The surface of this bacterial ester cyclase poses a problem of mixed chemistry. Its helices present small hydrophobic side chains among acidic and basic ones, so a binder must cover the nonpolar groups while leaving the charges access to water or a partner. All structures and binding effects described here are inferred by computation, and none has been observed experimentally.

Target sequence: MTHTRTRDELVARLVRAGELEISGESQQEADSYFDTENFAFHGPDGFDSDYAGLTEYFQSIRAAFEDRTIRRGIIIAEGDRIACQTWIEGTFTGPFTHSPVGKLEPNGARIVWDLMNMFRFDNRGRLVEEFVRTDNRSFLRQLGAEVT

Starting minibinder, 78 residues: SLEEAYRDFVEFAKEEYAEYLTDGEVDEVAAVLRDKGENASAKQVKAEFEKRGYSEDQLFQIAILLVIYKMRMERARR

The predicted pose of the binder on its target:
């Protein structure tokens, strides 16, 4: 009845929002999927931001990486929350200002964000909160940064 | 079956997107999605309906319906 329909709609909004963050096709449409005033992002290593900060982060990705893709793996939905696997890929061809360690020069490698995400939605289906976890050591090695 | 999934999609869209699309508009959207297939991009679909005079708010909803359509058709193939 309504439960499966609600899940499909929330997953679709999540998938579409991610595609737009990666492609940059329409910021206006991307904005429409978020509660932009109240959105809270909780990234790895205490990287916390609002919607403007998340937007700036994806702008930095689009500037630094070519041939970008995003896909989801396992998706688990319960009520207004979705947890999923996500892979974002791109070829590192320009400076990456928003890496975990600041600006990094490109190394030409194919980089993979190997992520676990949790999302929360409001009752209008807009994104209000996101948590991201990843293995930052592995990610930094891909970027050619020194890790210990 | 794929035919059942298509009919269910049309019913779903008419029920849940009535604030944005008339029944006739849903029929038109669903037919175009079916004709273009699951590989159609959101950009292509939005451009098609923009030429047909759909509003920007409707185009955003159509982009969501495209994702739902793809998910449901993929599920039905299994």
């Amino acid at each position: 009845m309504t439960h499966t329909r609600t899940r499909d709609e929330l997953v679709a909004r999540l998938v579409r929002a991610g595609e737009l963050e990666i492609s940059g096709e329409s910021q206006q449409e991307a904005d429409s999927y978020f509660d932009t005033e109240n959105f809270a992002f909780h990234g790895p290593d205490g990287f916390d931001s609002d919607y403007a900060g998340l937007t700036e982060y994806f702008q930095s990705i689009r500037a630094a990486f070519e041939d970008r893709t995003i896909r989801r793996g396992i998706i688990i939905a319960e009520g207004d929350r979705i947890a999923c696997q996500t892979w974002i890929e791109g070829t590192f061809t320009g400076p990456f200002t928003h890496s975990p360690v600041g600006k990094l020069e490109p190394n030409g490698a194919r980089i993979v964000w190997d992520l676990m995400n949790m999302f929360r939605f409001d009752n209008r289906g807009r994104l209000v909160e996101e948590f991201v976890r990843t293995d930052n050591r592995s990610f930094l090695r891909q970027l050619g940064a020194e890790v210990t | 079956s794929l035919e059942e999934a298509y009919r269910d999609f049309v019913e779903f869209a008419k029920e849940e997107y009535a604030e944005y699309l008339t029944d006739g508009e849903v029929d038109e959207v669903a037919a175009v999605l079916r004709d273009k297939g699951e590989n159609a991009s959101a950009k292509q679909v939005k451009a098609e309906f923009e030429k047909r005079g759909y509003s920007e708010d409707q185009l955003f909803q159509i982009a969501i319906l495209l994702v739902i359509y793809k998910m449901r058709m993929e599920r039905a193939r299994r």

The binder's fourth helix initially supplies most of the contacts, laying Ala63, Ile64, Val67, Ile68 and Met71 against the target around its Ala12. Binder Lys46 forms a salt bridge with target Glu29, and binder Arg72 and Arg75 pair with target Asp8. Replacements are always in the binder, and each mutant is built on and compared with the template, the best design up to that point.

## Mutant 1: positions 16 and 60

With Glu16 to Asn and Phe60 to Asn, computed binding goes up. Phe60, in helix 4, lay against target Gln28, Glu29 and Ser32, whereas Asn60 retains only Glu29. In helix 1, the previously unengaged position 16 now grazes target Thr6 and Glu9. Binder Phe12 also gains target Thr6, and binder Ile68 gains target Asp8. Amides may suit these polar, acidic surroundings better than a ring or another carboxylate, although the two effects cannot be separated. This mutant becomes the template.

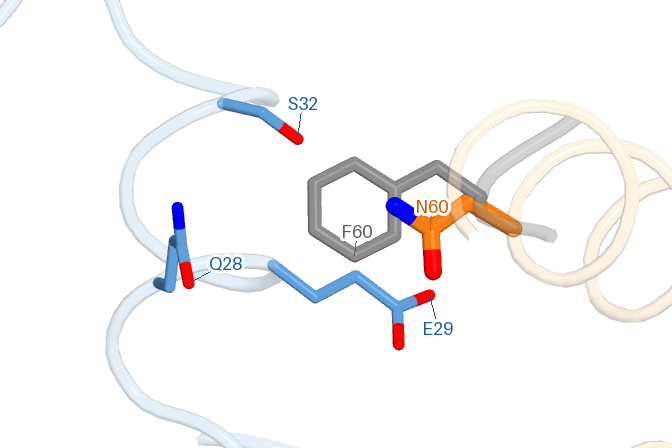
Phe60 to Asn beside target Gln28, Glu29 and Ser32, with the old side chain gray, the new one orange and target residues blue. Here and below, any dashes link polar atoms that lie close in one sampled model; the discussion ignores those that don't recur across predictions.

## Mutant 2: positions 12 and 46

Combining Phe12 to Asp with Lys46 to Gly sends computed binding sharply down. The ring's packing on target Thr6 and Glu9 disappears, as does the salt bridge from helix 3 to target Glu29. Either loss could be responsible, and a new contact between binder Asn16 and target Arg5 does not compensate.

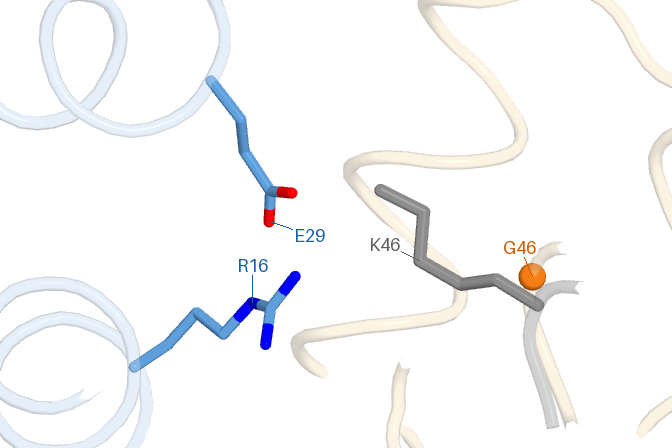
Lys46 to Gly, with target Arg16 and Glu29.

## Mutant 3: position 11

Glu11 to Ala leaves predicted affinity essentially unchanged. Neither side chain at this helix 1 position has a lasting contact with the target, so the charge appears dispensable. The template keeps Glu11.

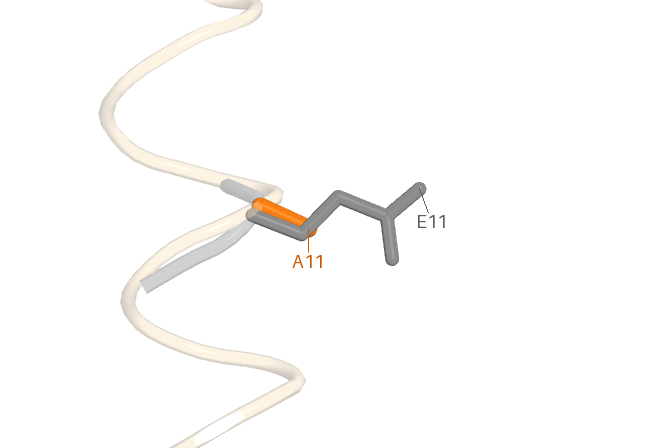
Glu11 to Ala, with no target residue near enough to draw.

## Mutant 4: position 63

Predicted affinity is lower for Ala63 to Tyr. Like the alanine, the tyrosine rests on target Arg16, but it also reaches target Glu29, and the salt bridge between that glutamate and binder Lys46 is lost. The ring probably intrudes on space the lysine needs, trading an ion pair for a less useful contact.

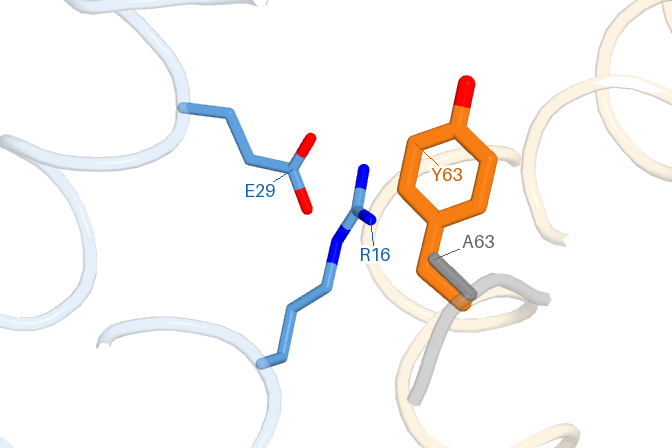
Ala63 to Tyr, with target Arg16 and Glu29.

## Mutant 5: positions 64 and 71

When Ile64 to Tyr accompanies Met71 to Asn, computed binding goes down steeply. Ile64 sat among target Ala12, Arg13, Arg16 and Tyr33, while Met71 covered target Asp8, Val11 and Ala12. The mutant cannot be placed reliably on the target, so crowding at 64 and lost nonpolar cover at 71 are only conjectures.

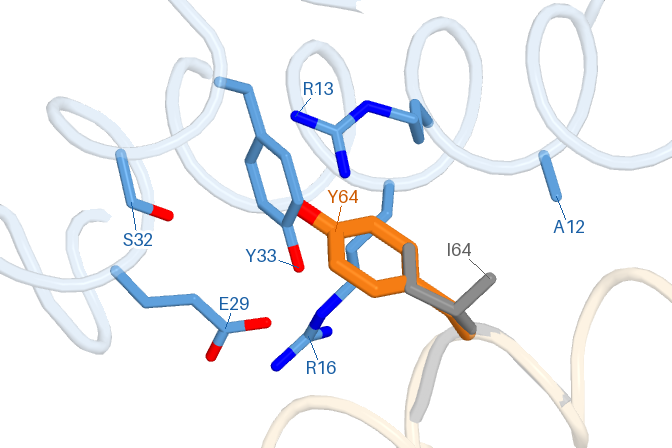
Ile64 to Tyr, laid onto the earlier pose, with target Ala12, Arg13, Arg16, Glu29, Ser32 and Tyr33.

## Mutant 6: positions 16 and 68

Asn16 to Phe together with Ile68 to Val gives lower predicted affinity. The new ring packs against target His3 and Thr6, but the shorter Val68 gives up target Glu9 and Ala12, keeping only Asp8. Binder Ile64 also loses target Ala12 and Arg16. Helix 4 seems less well seated, though either replacement could cause this.

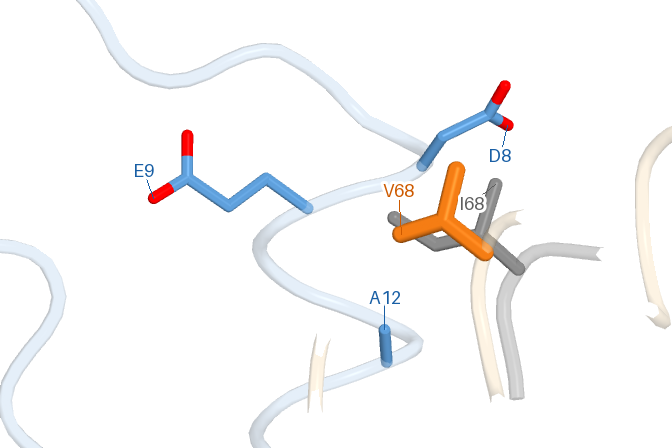
Ile68 to Val, with target Asp8, Glu9 and Ala12.

## Mutant 7: positions 43 and 64

Predicted affinity is far lower with Lys43 to Arg and Ile64 to Phe. Lys43, in helix 3, had touched target Glu25, and no dependable arrangement emerges for the new complex. Since arginine preserves the charge, suspicion falls on a second aromatic ring at 64, without proof.

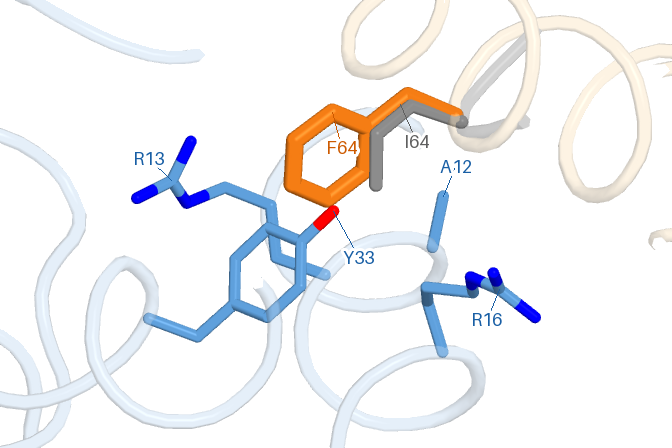
Ile64 to Phe, superposed on the earlier pose, with target Ala12, Arg13, Arg16 and Tyr33.

## Mutant 8: position 71

On replacing Met71 with Arg, computed binding goes up. The methionine contacted target Asp8, Val11 and Ala12, and the arginine contacts only Val11, so packing does not explain the gain. Its aliphatic stem may cover the valine while its charge suits the nearby acidic surface, although no new salt bridge appears. Arg71 joins the template.

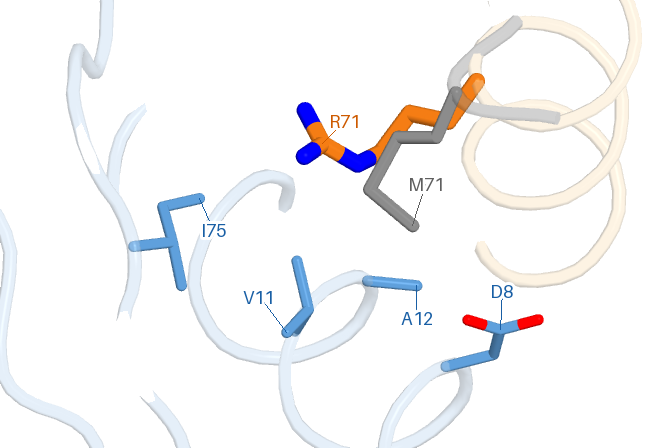
Met71 to Arg, with target Asp8, Val11, Ala12 and Ile75.

## Mutant 9: position 75

Computed binding holds about level after Arg75 to Lys. The arginine, near the end of helix 4, paired with target Asp8, whereas the lysine finds no steady partner. That bridge may add little because binder Arg72 already engages the same aspartate. Arg75 is retained.

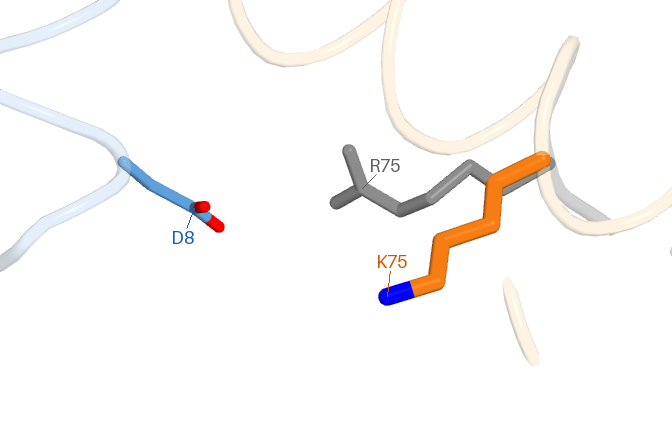
Arg75 to Lys, with target Asp8.

## Mutant 10: positions 43 and 71

For Lys43 to His with Arg71 to Leu, predicted affinity is lower. The contacts offer no explanation, since position 43 still brushes target Glu25 and position 71 still rests on target Val11. Both replacements remove positive charge near acidic target residues, which may account for the decline.

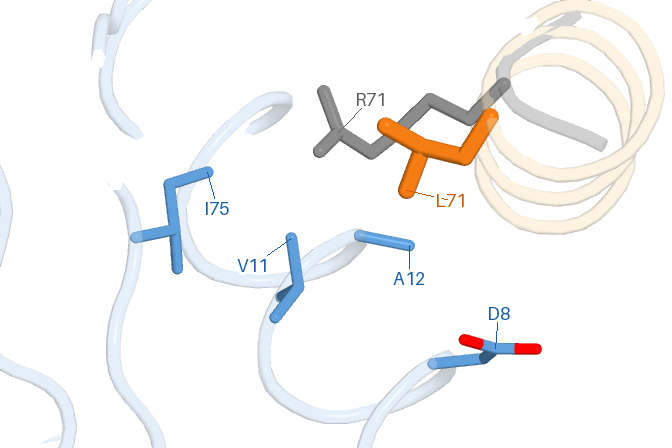
Arg71 to Leu, with target Asp8, Val11, Ala12 and Ile75.

## Mutant 11: positions 63 and 64

Introducing Ala63 to Trp and Ile64 to Trp brings computed binding down by a wide margin, and the binder's placement becomes uncertain. Both original residues lay against target Arg16. Two adjacent indoles are probably too bulky to let the helices approach closely.

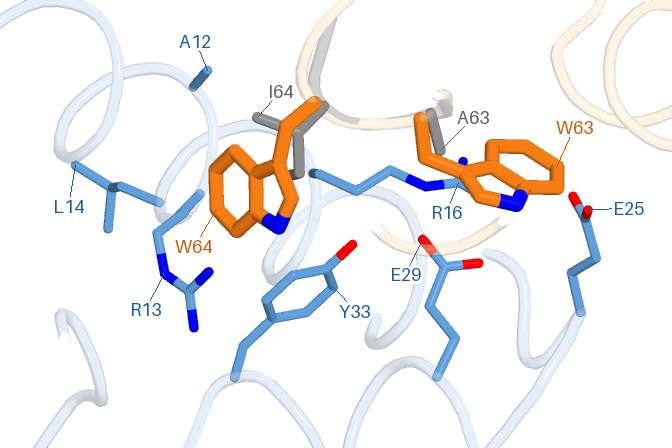
Ala63 to Trp and Ile64 to Trp, laid onto the earlier pose, with target Ala12, Arg13, Leu14, Arg16, Glu25, Glu29 and Tyr33.

## Mutant 12: position 60

Asn60 to Arg results in lower predicted affinity. Although a cation might be expected to pair with target Glu29, the arginine abandons that contact and only skims target Gln28, Ser32 and Tyr33. Binder Ala63 also parts from target Arg16. As with the original phenylalanine, a large side chain may fit poorly here.

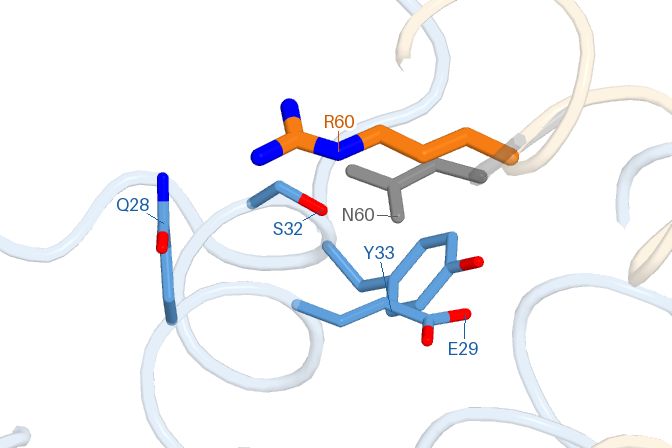
Asn60 to Arg, with target Gln28, Glu29, Ser32 and Tyr33.

## Mutant 13: position 46

Computed binding goes down markedly with Lys46 to Leu alone. Leucine removes the proximity of like charges between the lysine and target Arg16, which it only grazes, but it cannot form the salt bridge to target Glu29. Binder Asn60 loses that glutamate as well. The ion pair appears to be worth much more than any repulsion it brings.

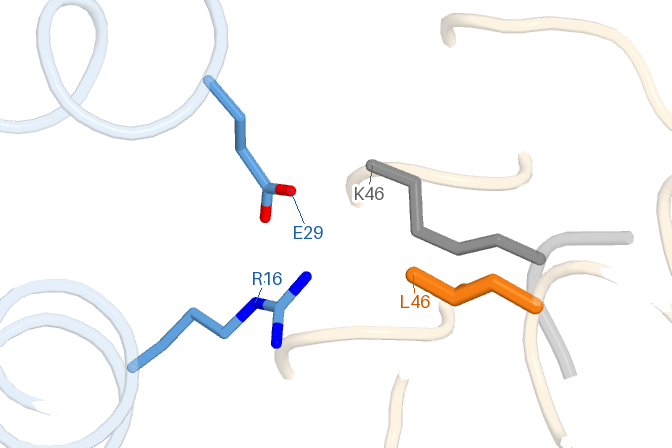
Lys46 to Leu, with target Arg16 and Glu29.

## Mutant 14: positions 42 and 67

The pairing of Ala42 to Ile and Val67 to Leu has a much lower predicted affinity and yields no trustworthy model of the complex. Ala42, in helix 3, lay just within reach of target Arg16, and Val67 packed against target Ala12 and Val15. Both replacements add volume, which one or both sites may be unable to accept.

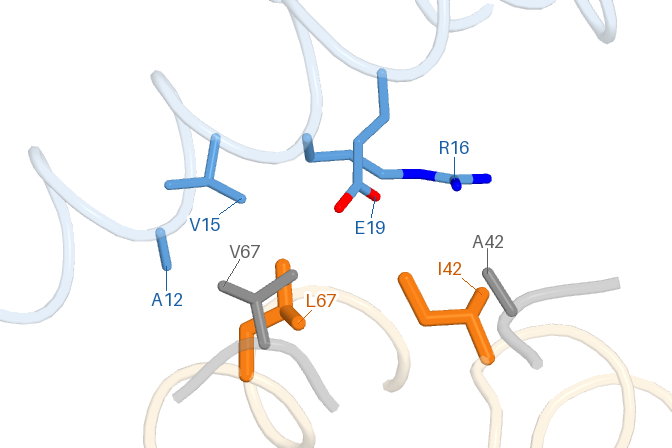
Val67 to Leu and Ala42 to Ile, with target Ala12, Val15, Arg16 and Glu19.

## Mutant 15: positions 64 and 72

With Ile64 to Gly and Arg72 to His, computed binding goes down heavily, and the binder has no well-defined position. Glycine removes the side chain that covered target Ala12 and Tyr33 and may destabilize helix 4. The shorter, mostly neutral histidine is also a poor substitute opposite target Asp8. Their shares in the loss are unknown.

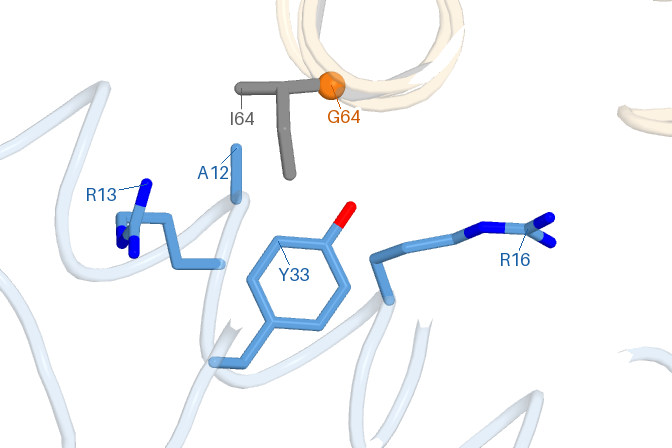
Ile64 to Gly, superposed on the earlier pose, with target Ala12, Arg13, Arg16 and Tyr33.

## Mutant 16: positions 12 and 72

Phe12 to Val plus Arg72 to Met leaves predicted affinity far lower. Val12 touches target Arg5 in place of Thr6 and Glu9, and Met72 has no salt bridge to target Asp8. Binder Ile68 also loses target Asp8 and Glu9, suggesting that this whole end of the interface loosens through one or both replacements.

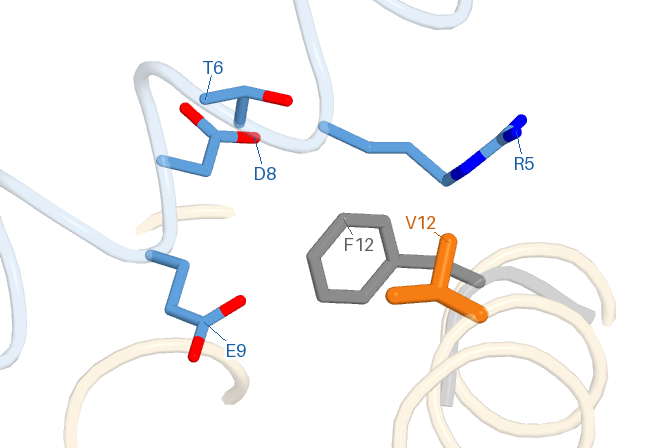
Phe12 to Val, with target Arg5, Thr6, Asp8 and Glu9.

## Mutant 17: position 19

After Glu19 to Tyr, computed binding goes down sharply. This binder loop position makes no persistent target contact with either side chain, so the interface does not explain the result. An effect on the loop's conformation is possible.

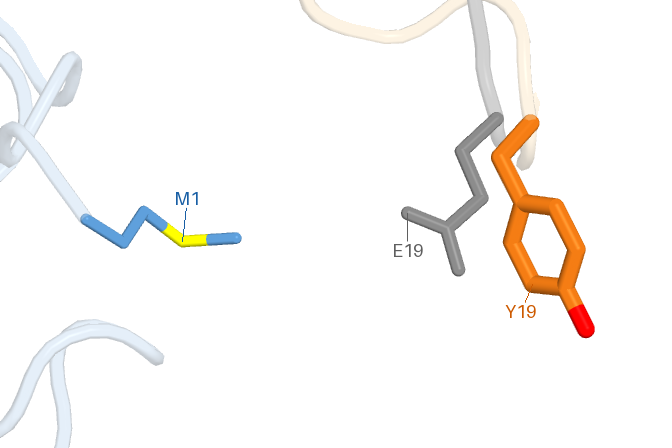
Binder Glu19 to Tyr, with target Met1.

## Mutant 18: position 64

Predicted affinity is higher with Ile64 to Val. The valine keeps target Ala12, Arg13 and Tyr33 while releasing Arg16. One methylene smaller but still branched and hydrophobic, it may fill the site with less crowding, a reading consistent with the mutants carrying aromatics or glycine here. Val64 enters the template.

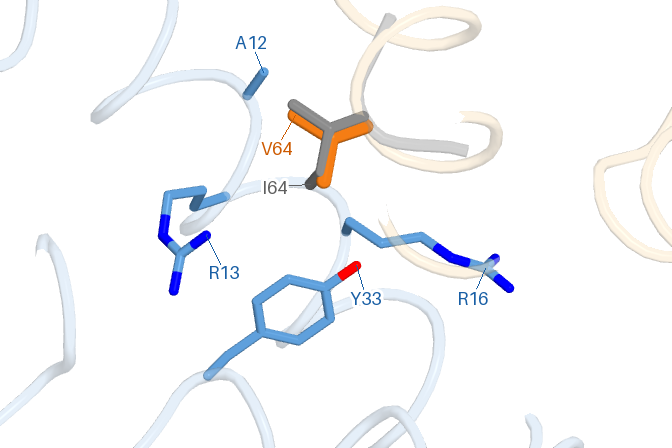
Ile64 to Val, with target Ala12, Arg13, Arg16 and Tyr33.

## Mutant 19: positions 46 and 56

Lys46 to Gly combined with Glu56 to Gln makes predicted affinity much lower. The salt bridge to target Glu29 vanishes again, and position 56, in helix 4, slips from packing on target Gln28 to a marginal touch. Given the result for Leu46, losing the lysine is the likelier cause.

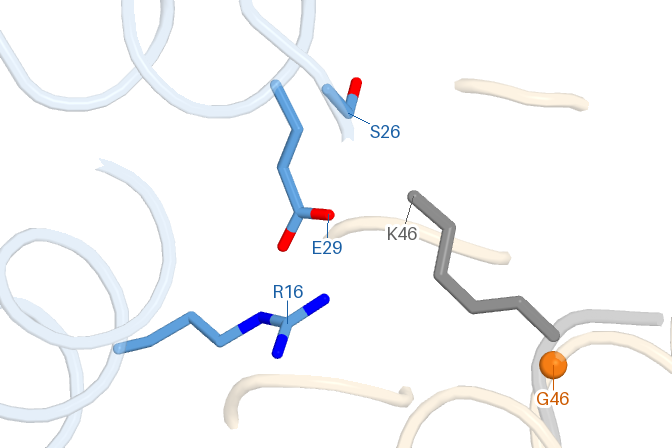
Lys46 to Gly, with target Arg16, Ser26 and Glu29.

## What the target asks of a binder

The best design is mutant 18, which carries Glu16 to Asn, Phe60 to Asn, Ile64 to Val and Met71 to Arg. Its interface is modelled with confidence, and its predicted affinity is far higher than that of the starting design.

Final sequence: SLEEAYRDFVEFAKENYAEYLTDGEVDEVAAVLRDKGENASAKQVKAEFEKRGYSEDQLNQIAVLLVIYKRRMERARR

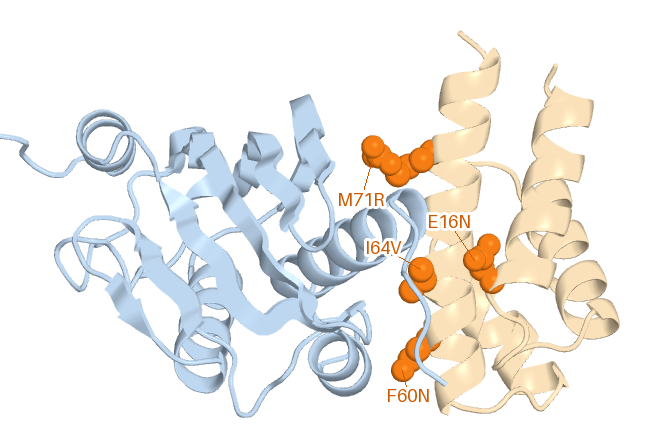
The final complex, with the target pale blue, the binder pale orange and side chains that differ from the start as orange spheres.

The predictions favor a compact hydrophobic face on binder helix 4, with Ala63 against target Arg16 and with Val64, Val67 and Ile68 around target Ala12. Polar and charged residues should border it: Lys46 to pair with target Glu29, a small amide at 60 beside it, and Arg71 over target Val11. Binder Phe12 and Arg72, at the target's Asp8 and Glu9, also seem worth keeping, although neither was replaced alone. Binder positions 11 and 75 tolerate the changes tried.

The predictions disfavor removing Lys46, enlarging positions 60 and 63, and placing tyrosine in the binder's loop at 19. Evidence from double mutants also argues against aromatics or glycine at 64 and, more tentatively, added bulk at 42 or 67. On this surface, close fit and well-placed positive charge appear to count for more than additional hydrophobic area.